Design review of a minibinder against a DUF1834 domain-containing protein from Geobacteraceae

Target sequence: MLTEVQNDILAVLDKITANGGQVFKERGIWQGNLEELLKMPQKTPSAHVALASGNFREAQTIPPKTSPIRMGWDVIIVFQCLKDRLTASNQGYGLIESVVKPVSPDGIQIGGLTGLKTQGGMLWPSTLELLDTINGITAYVIRFEIERSIT

Starting binder, 70 residues: SLKPEITIKLILLIAFFKIIKKYVKKYPNSPKLKELIKDLEKLKKEAEKVDDKEIKKKIKKVEKLIKEVN

Here is the predicted structure of the unmutated complex.
């Protein structure tokens, strides 16, 4: 379940293209590869997928009632812009929008993650946060939650 | 250049630490936490080679976050 959600998110990020090329030069996961990250040169723009919240909370009540099972997934985007604040803001907004766009309606058009169906649920963006801007490098985190269909 | 690369790695490590922190509070002796501390120490040694106030500030912030978990 968790690996499949992660891989489905990565597959969408891998297909985000602009101007004839991939928008994110590196796409990664964070649940087990910190040593590899420390060794490798980091290419930007990059997108990194991490499980942000466990949801074995209250769903383990006895007797178990059906409670919503929610997974929070963070997509961390990182980019470098040394020109000026306006250019950096426009680049950052463009990257954020490329991720939060609706999933491709026909598999031909370039889509994002909003409404992606995976593992019996649907991804929906919940929060956007600026993580840092230092030394010409900016990072945003976009939280997606899996909303389960009741039908 | 070494400075942008270290800056990116610090930002990512801080973000990843915040994500794991929710799990680590439940399991304070987690092997994953020990691995994070080890990786942070490696990055700290490389980052100390760069004379940059913002990088040094970020290292101190991460050290504070680790102390709060212990």
């Amino acid at each position: 379940m968790l690996t499949e959600v992660q891989n489905d998110i990565l597959a969408v990020l891998d297909k985000i293209t602009a101007n004839g090329g991939q928008v994110f030069k590196e796409r990664g996961i964070w649940q087990g590869n910190l040593e590899e990250l420390l060794k490798m040169p980091q290419k930007t723009p990059s997108a990194h997928v991490a499980l942000a919240s466990g949801n074995f909370r209250e769903a383990q009540t006895i007797p178990p009632k059906t409670s919503p099972i929610r997974m929070g997934w963070d997509v961390i985007i990182v980019f470098q812009c040394l020109k000026d604040r306006l250019t950096a803001s426009n680049q950052g907004y463009g990257l954020i929008e490329s991720v939060v766009k609706p999933v491709s309606p026909d598999g031909i058009q370039i889509g994002g993650l909003t409404g992606l169906k995976t593992q019996g649920g649907m991804l929906w963006p919940s929060t956007l946060e600026l993580l840092d801007t230092i030394n010409g490098i900016t990072a945003y985190v976009i939280r997606f939650e899996i909303e389960r269909s009741i039908t | 250049s070494l400075k942008p690369e270290i800056t990116i790695k610090l930002i990512l490590l801080i973000a990843f630490f915040k994500i794991i922190k929710k799990y680590v509070k439940k399991y304070p002796n987690s092997p994953k936490l020990k691995e994070l501390i080890k990786d942070l120490e490696k990055l700290k040694k490389e980052a100390e080679k760069v004379d940059d106030k913002e990088i040094k500030k970020k290292i101190k912030k991460v050290e504070k976050l680790i102390k709060e978990v212990n």

The site combined a hydrophobic helical patch on the target (Leu34, Leu37, Leu38) with a strand surface that included Trp30, Val78 and Ile137. The binder lay across both with its first helix. Its second helix met the target's Leu34 and Leu38, and its third reached Asp132 and Ile134. All structures and outcomes here were computed, and no affinity was measured.

Trial 1 introduced L36I, and predicted affinity improved on the starting design. In the second helix, Leu36 had packed against the target's Leu34, which isoleucine only grazed. Elsewhere, binder Ala15 met target Ile76 and binder Lys18 formed a salt bridge with target Glu129, while other contacts lapsed. The benefit may have come from reseating the binder. Ile36 was kept.

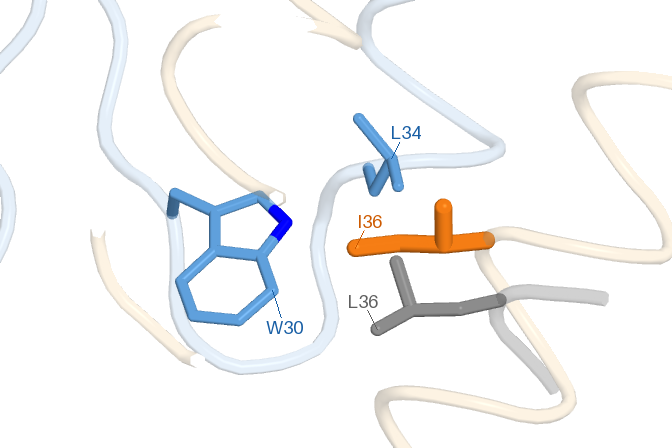
L36I beside target Trp30 and Leu34, with the old side chain gray, the new one orange and target residues blue. These views use one predicted model apiece and draw its polar contacts as dashes; only those that persist from model to model count as bonds in the text.

In trial 2, the D39S mutant was predicted to bind more avidly than the best design so far. Aspartate had lain against the target's Leu34 and Leu38, whereas serine touched only Leu34. Removing a charge from this hydrophobic patch plausibly outweighed the lost packing. Ser39 was carried forward.

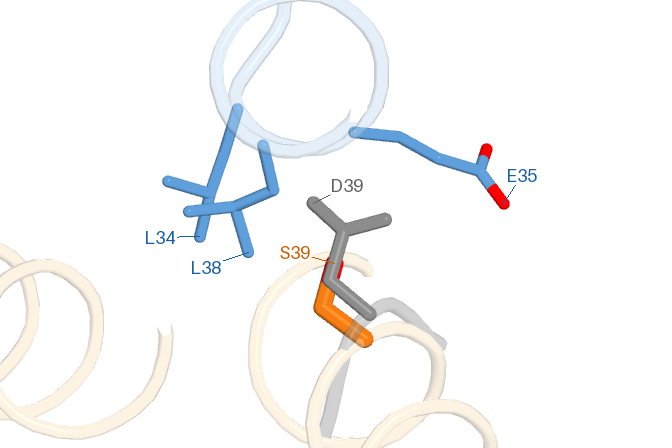
D39S with target Leu34, Glu35 and Leu38.

Trial 3 carried K57E and roughly matched the best design so far in predicted binding. Neither side chain at this third-helix position made steady contact with the target, which may explain why reversing the charge mattered little. It was not retained.

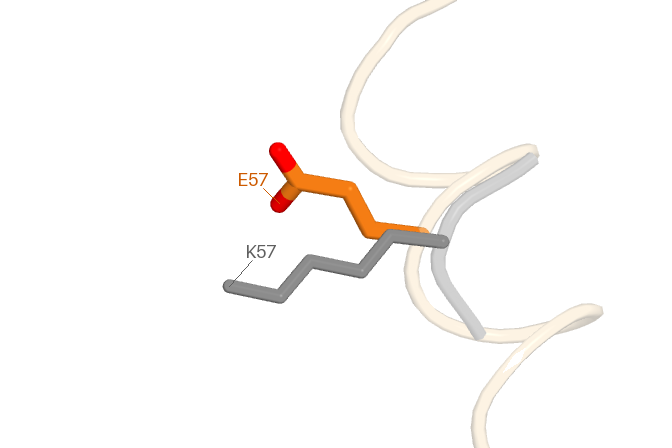
K57E, with no target residue near enough to draw.

With I19W, Y23V, E35A and E54L introduced in trial 4, computed affinity fell sharply. Binder Ile19 had spanned the target's Trp30, Ala52, Asp74 and Ile76, but tryptophan reached only Trp30. Ala35 and Leu54 gave up hydrogen bonds to the target backbone at Leu34 and Asn135, respectively, while position 23 made no steady contact either way. Any of these losses could have contributed.

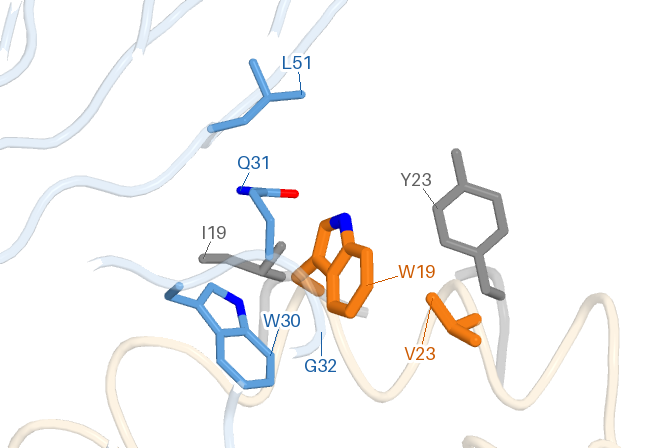
I19W and Y23V near target Trp30, Gln31, Gly32 and Leu51, with the old binder laid onto the new pose.

In trial 5, I19E with S39G severely impaired predicted binding, and the binder had no reliable placement. Glutamate would bring a negative charge near the target's Asp74 and hydrophobic Ile76, while glycine could loosen the second helix. The two effects could not be separated.

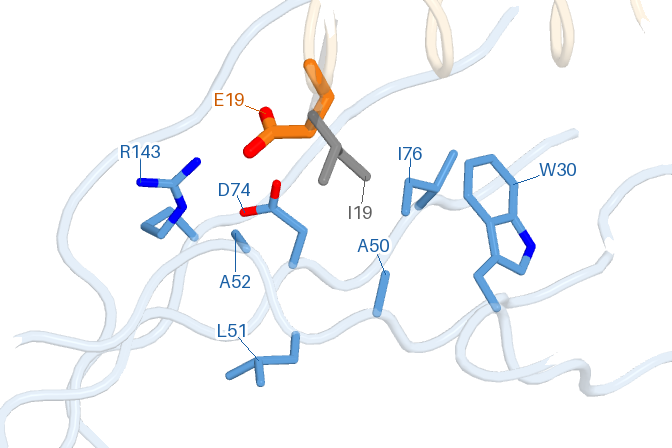
I19E laid onto the earlier design's pose, near target Trp30, Ala52, Asp74 and Ile76.

Following I8L in trial 6, modelled affinity decreased. Ile8, in the first helix, had packed against the target's Gln42, Thr44 and Ile137. Leucine traded Thr44 for Val78, and binder Glu5 and Lys9 both lost Gln42. The residues are equally large, so shape was the likely cause.

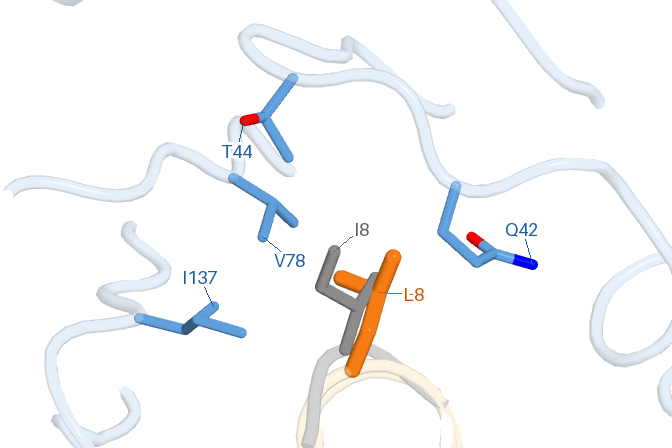
I8L among target Gln42, Thr44, Val78 and Ile137.

Trial 7 paired P4Y with K9Y, and predicted affinity worsened. Pro4 had barely reached the target, whereas Tyr4 packed on its Leu82, Asn135 and Ile137, and Tyr9 added Leu37 to the lysine's contacts. However, the binder shifted and its Ile8 lost the target's Gln42 and Thr44. The added bulk apparently displaced existing packing.

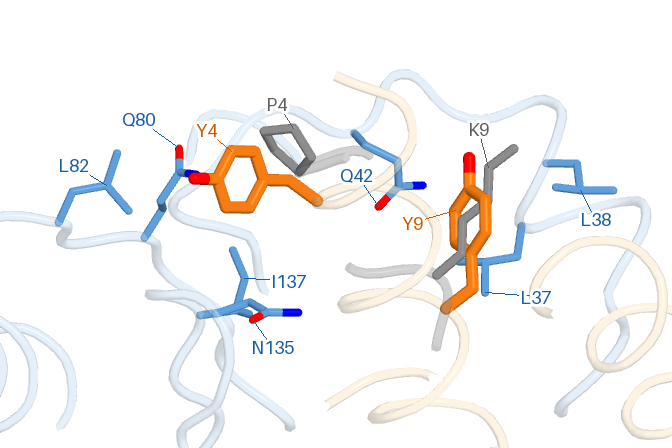
P4Y and K9Y with target Leu37, Leu38, Gln42, Leu82, Asn135 and Ile137.

The A15L mutant of trial 8 was expected to bind far less avidly than the best design so far. Ala15 had rested directly on the target's Ile76, and with leucine no dependable binding arrangement emerged. The first helix probably lay too close to the strands here to admit a larger side chain.

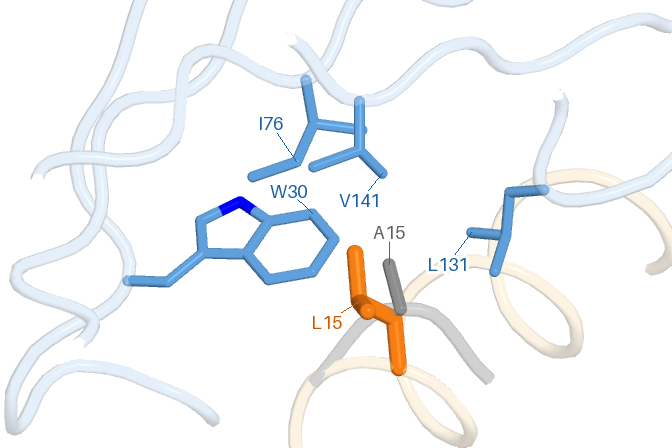
A15L with target Trp30, Ile76, Leu131 and Val141.

Trial 9 carried V62L and K64E and outperformed the best design so far in predicted binding. Neither third-helix position contacted the target steadily before or after, yet binder Ile11 gained packing on target Val78, Asp132 and Thr138. An indirect adjustment of the helices was possible, though the contacts did not show how. Both substitutions were kept.

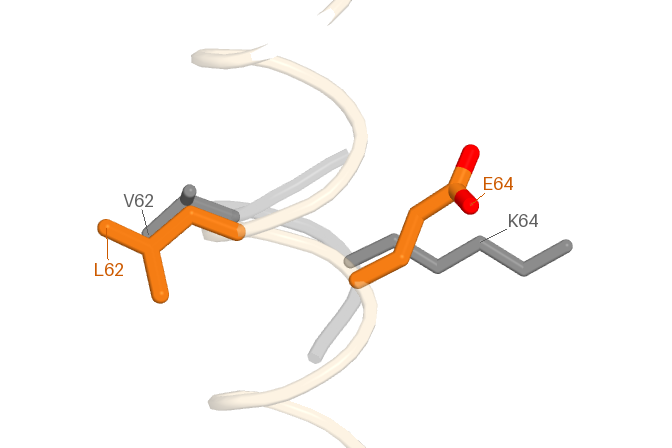
V62L and K64E, with no target residue near enough to draw.

With I8L introduced into this updated design in trial 10, computed affinity fell. Leucine kept the target's Ile137 but exchanged Gln42 and Thr44 for Pro41. Binder Lys9 lost Gln42 and its hydrogen bond to the backbone of target Leu38, and binder Ile11 left Val78. As in trial 6, the change seemed to unsettle its neighbors.

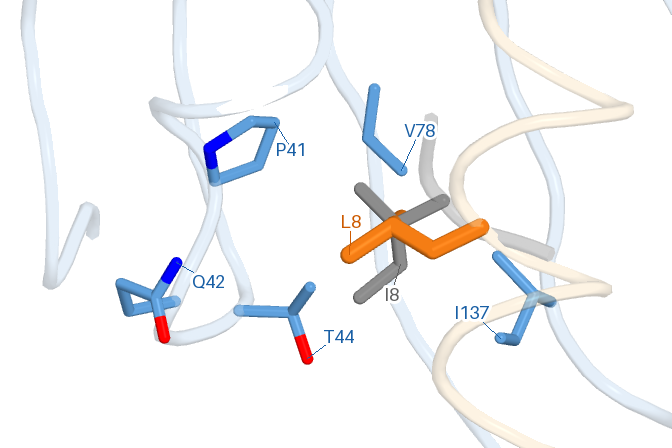
I8L with target Pro41, Gln42, Thr44, Val78 and Ile137.

In trial 11, K9S with K32I impaired predicted binding. Lys9 had packed on the target's Leu38 and Gln42 and hydrogen-bonded to the Leu38 backbone, while serine scarcely reached the surface. Ile32 lost the lysine's contact with target Trp30. Both lysines may have been useful for their reach, since their long hydrocarbon stems can pack against nonpolar groups.

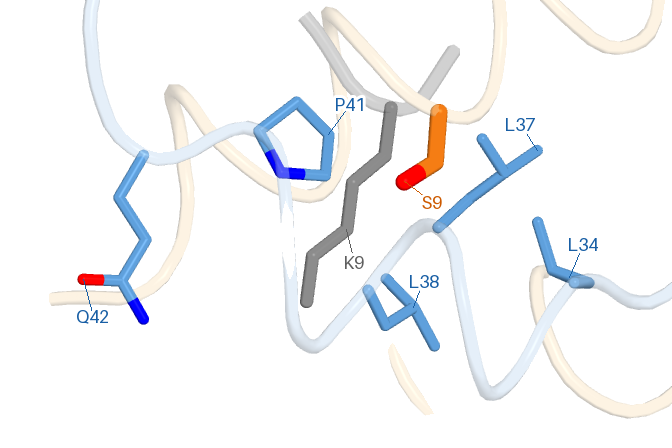
K9S with target Leu37, Leu38 and Gln42.

Following P4T and K56L in trial 12, modelled affinity was about the same. Threonine, like proline, only brushed the target's Gln80 and Ile137, and position 56 made no steady contact. The pair was not adopted.

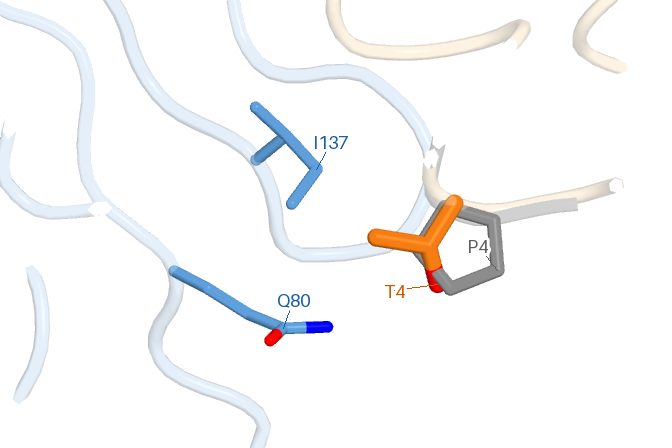
P4T near target Gln80 and Ile137.

Trial 13 combined K22E, Y23T, K57E and L65E, and predicted affinity improved. Tyr23 had no steady contact by this stage, whereas threonine hydrogen-bonded to the target's Ser53. None of the new glutamates engaged the target steadily. The hydrogen bond was a plausible contributor, but Y23T was never tested alone. All four were carried forward.

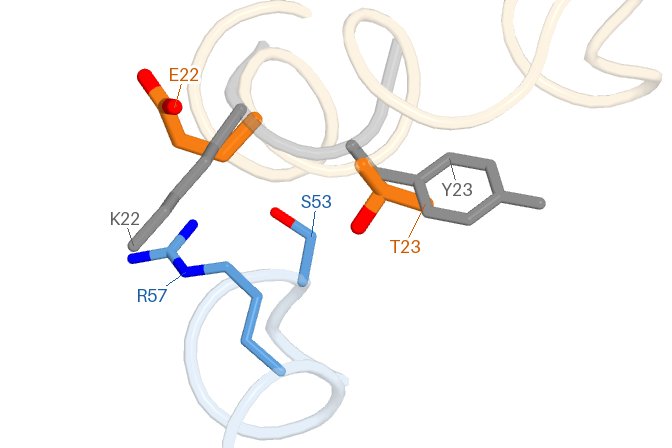
Y23T and K22E near target Ser53 and Arg57.

In trial 14, the I8M mutant was predicted to bind less avidly than the best design so far. Methionine kept the isoleucine's partners and added the target's Val78, but binder Glu5 and Lys9 lost Gln42, and binder Ile11 lost Ile134. Isoleucine's compact, beta-branched shape probably let the surrounding helix sit better.

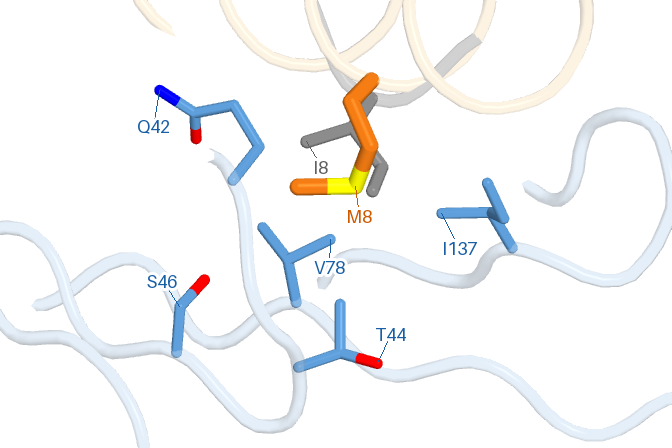
I8M among target Gln42, Thr44, Val78 and Ile137.

Trial 15 carried I20S, K26Y, E35W and E54W and underperformed the best design so far in predicted binding. Ser20 lost the isoleucine's packing on target Trp30, and position 26 remained out of contact. The tryptophans touched the target's Gly32 and Asn135, respectively, but lacked the glutamates' backbone hydrogen bonds. Those bonds had also gone in trial 4, though neither trial isolated their value.

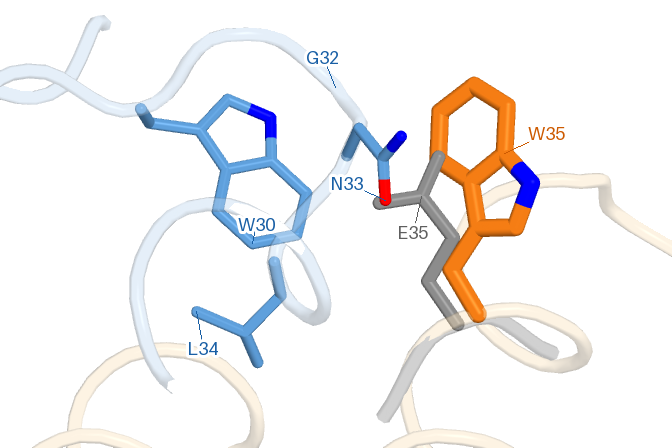
E35W with target Trp30, Gly32, Asn33 and Leu34.

With K3Q, I8Q, K9I and T23Y introduced in trial 16, computed affinity fell steeply. Gln3 gained packing on the target's Asn135, and Gln8 kept the isoleucine's partners but placed a polar amide beside Ile137. Ile9 lost the target's Gln42, and Tyr23 forfeited the hydrogen bond to Ser53. The damage may have been shared among several positions.

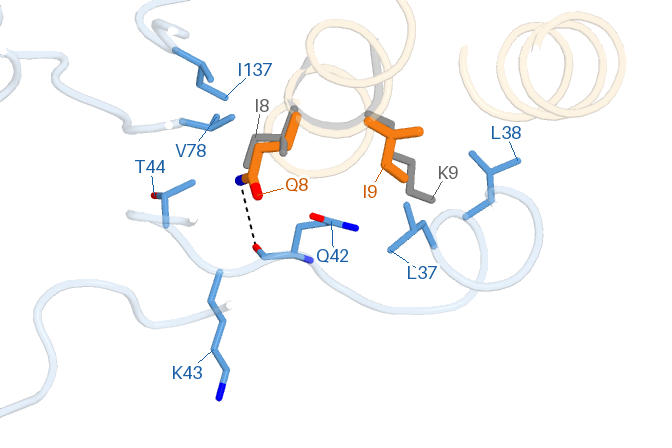
I8Q and K9I with target Leu38, Gln42, Thr44 and Ile137.

In trial 17, E5D, I8W, F16L and K26R together greatly weakened predicted binding. Binder Phe16 had bridged the target's Trp30, Leu34, Leu37 and Ile76, while leucine held only Trp30. Trp8 kept only Gln42, to which Asp5 now hydrogen-bonded, and Arg26 made no steady contact. Poorer hydrophobic packing at positions 8 and 16 was the likeliest explanation.

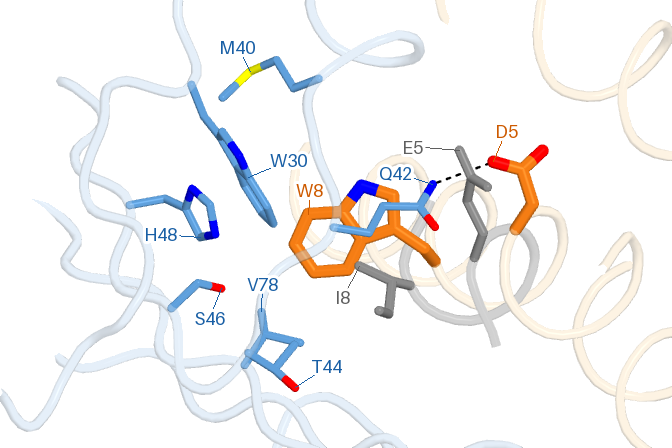
I8W and E5D with target Met40, Gln42, Thr44 and Val78.

Following E54R in trial 18, modelled affinity held roughly steady. Arginine still packed on the target's Asn135 but lost Ile134 and the backbone hydrogen bond, while binder Lys9 regained its bond to the target's Leu38 backbone. The Glu54 bond therefore looked dispensable, at least in this setting. The substitution was not kept.

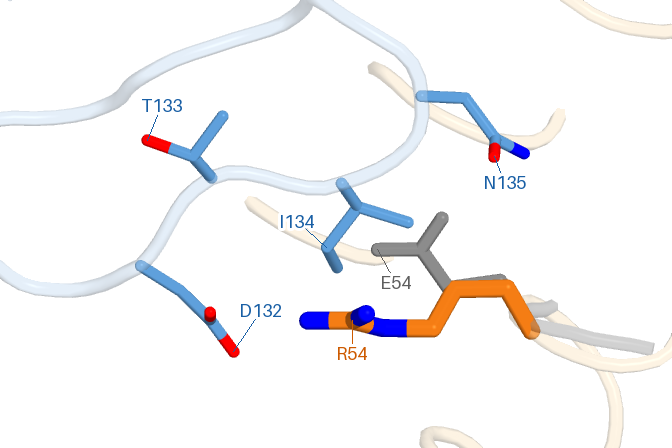
E54R with target Asp132, Ile134 and Asn135.

The best design overall came from trial 13 and carried L36I, D39S, V62L, K64E, K22E, Y23T, K57E and L65E. Its interface was modelled with confidence, and its predicted binding was far better than at the start.

Final sequence: SLKPEITIKLILLIAFFKIIKETVKKYPNSPKLKEIIKSLEKLKKEAEKVDDKEIKEKIKKLEEEIKEVN

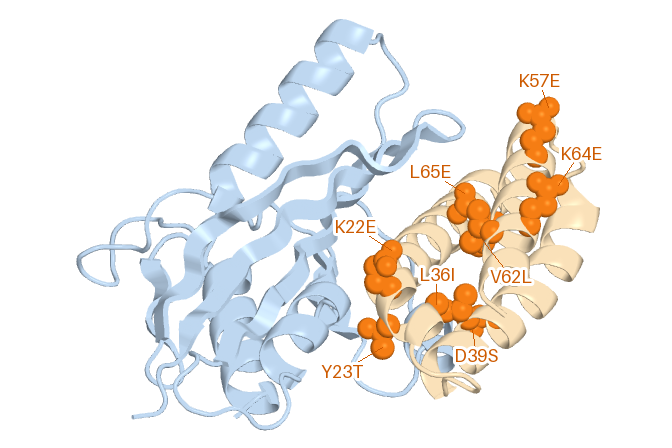
The final complex, with the target pale blue, the binder pale orange and side chains that differ from the start as orange spheres.

The predictions favored a closely fitted hydrophobic face on the binder's first helix. Single substitutions gave the clearest support to beta-branched Ile8, against the target's Gln42, Thr44 and Ile137, and to small Ala15, over Ile76. Binder Ile11 covered the strands around target Val78 and Ile137, aromatic Phe16 bridged Trp30 and the helical leucines, and Ile19 lay over Ala52 and Ile76. Of these three, Ile11 was never varied, and the others changed only in combinations.

Around that core, the predictions favored isoleucine at binder position 36, which ended up against target Trp30, and small, neutral serine at 39. More tentatively, they supported a long lysine at 9 and a threonine at 23 able to reach target Ser53. Salt bridges joined binder Lys18 to target Glu129, Lys38 and Lys42 to target Glu35, and Lys58 to target Asp132, though none was directly tested. The changes to avoid were reshaping position 8, enlarging 15 and, less certainly, shrinking 16 or putting bulk or negative charge at 19.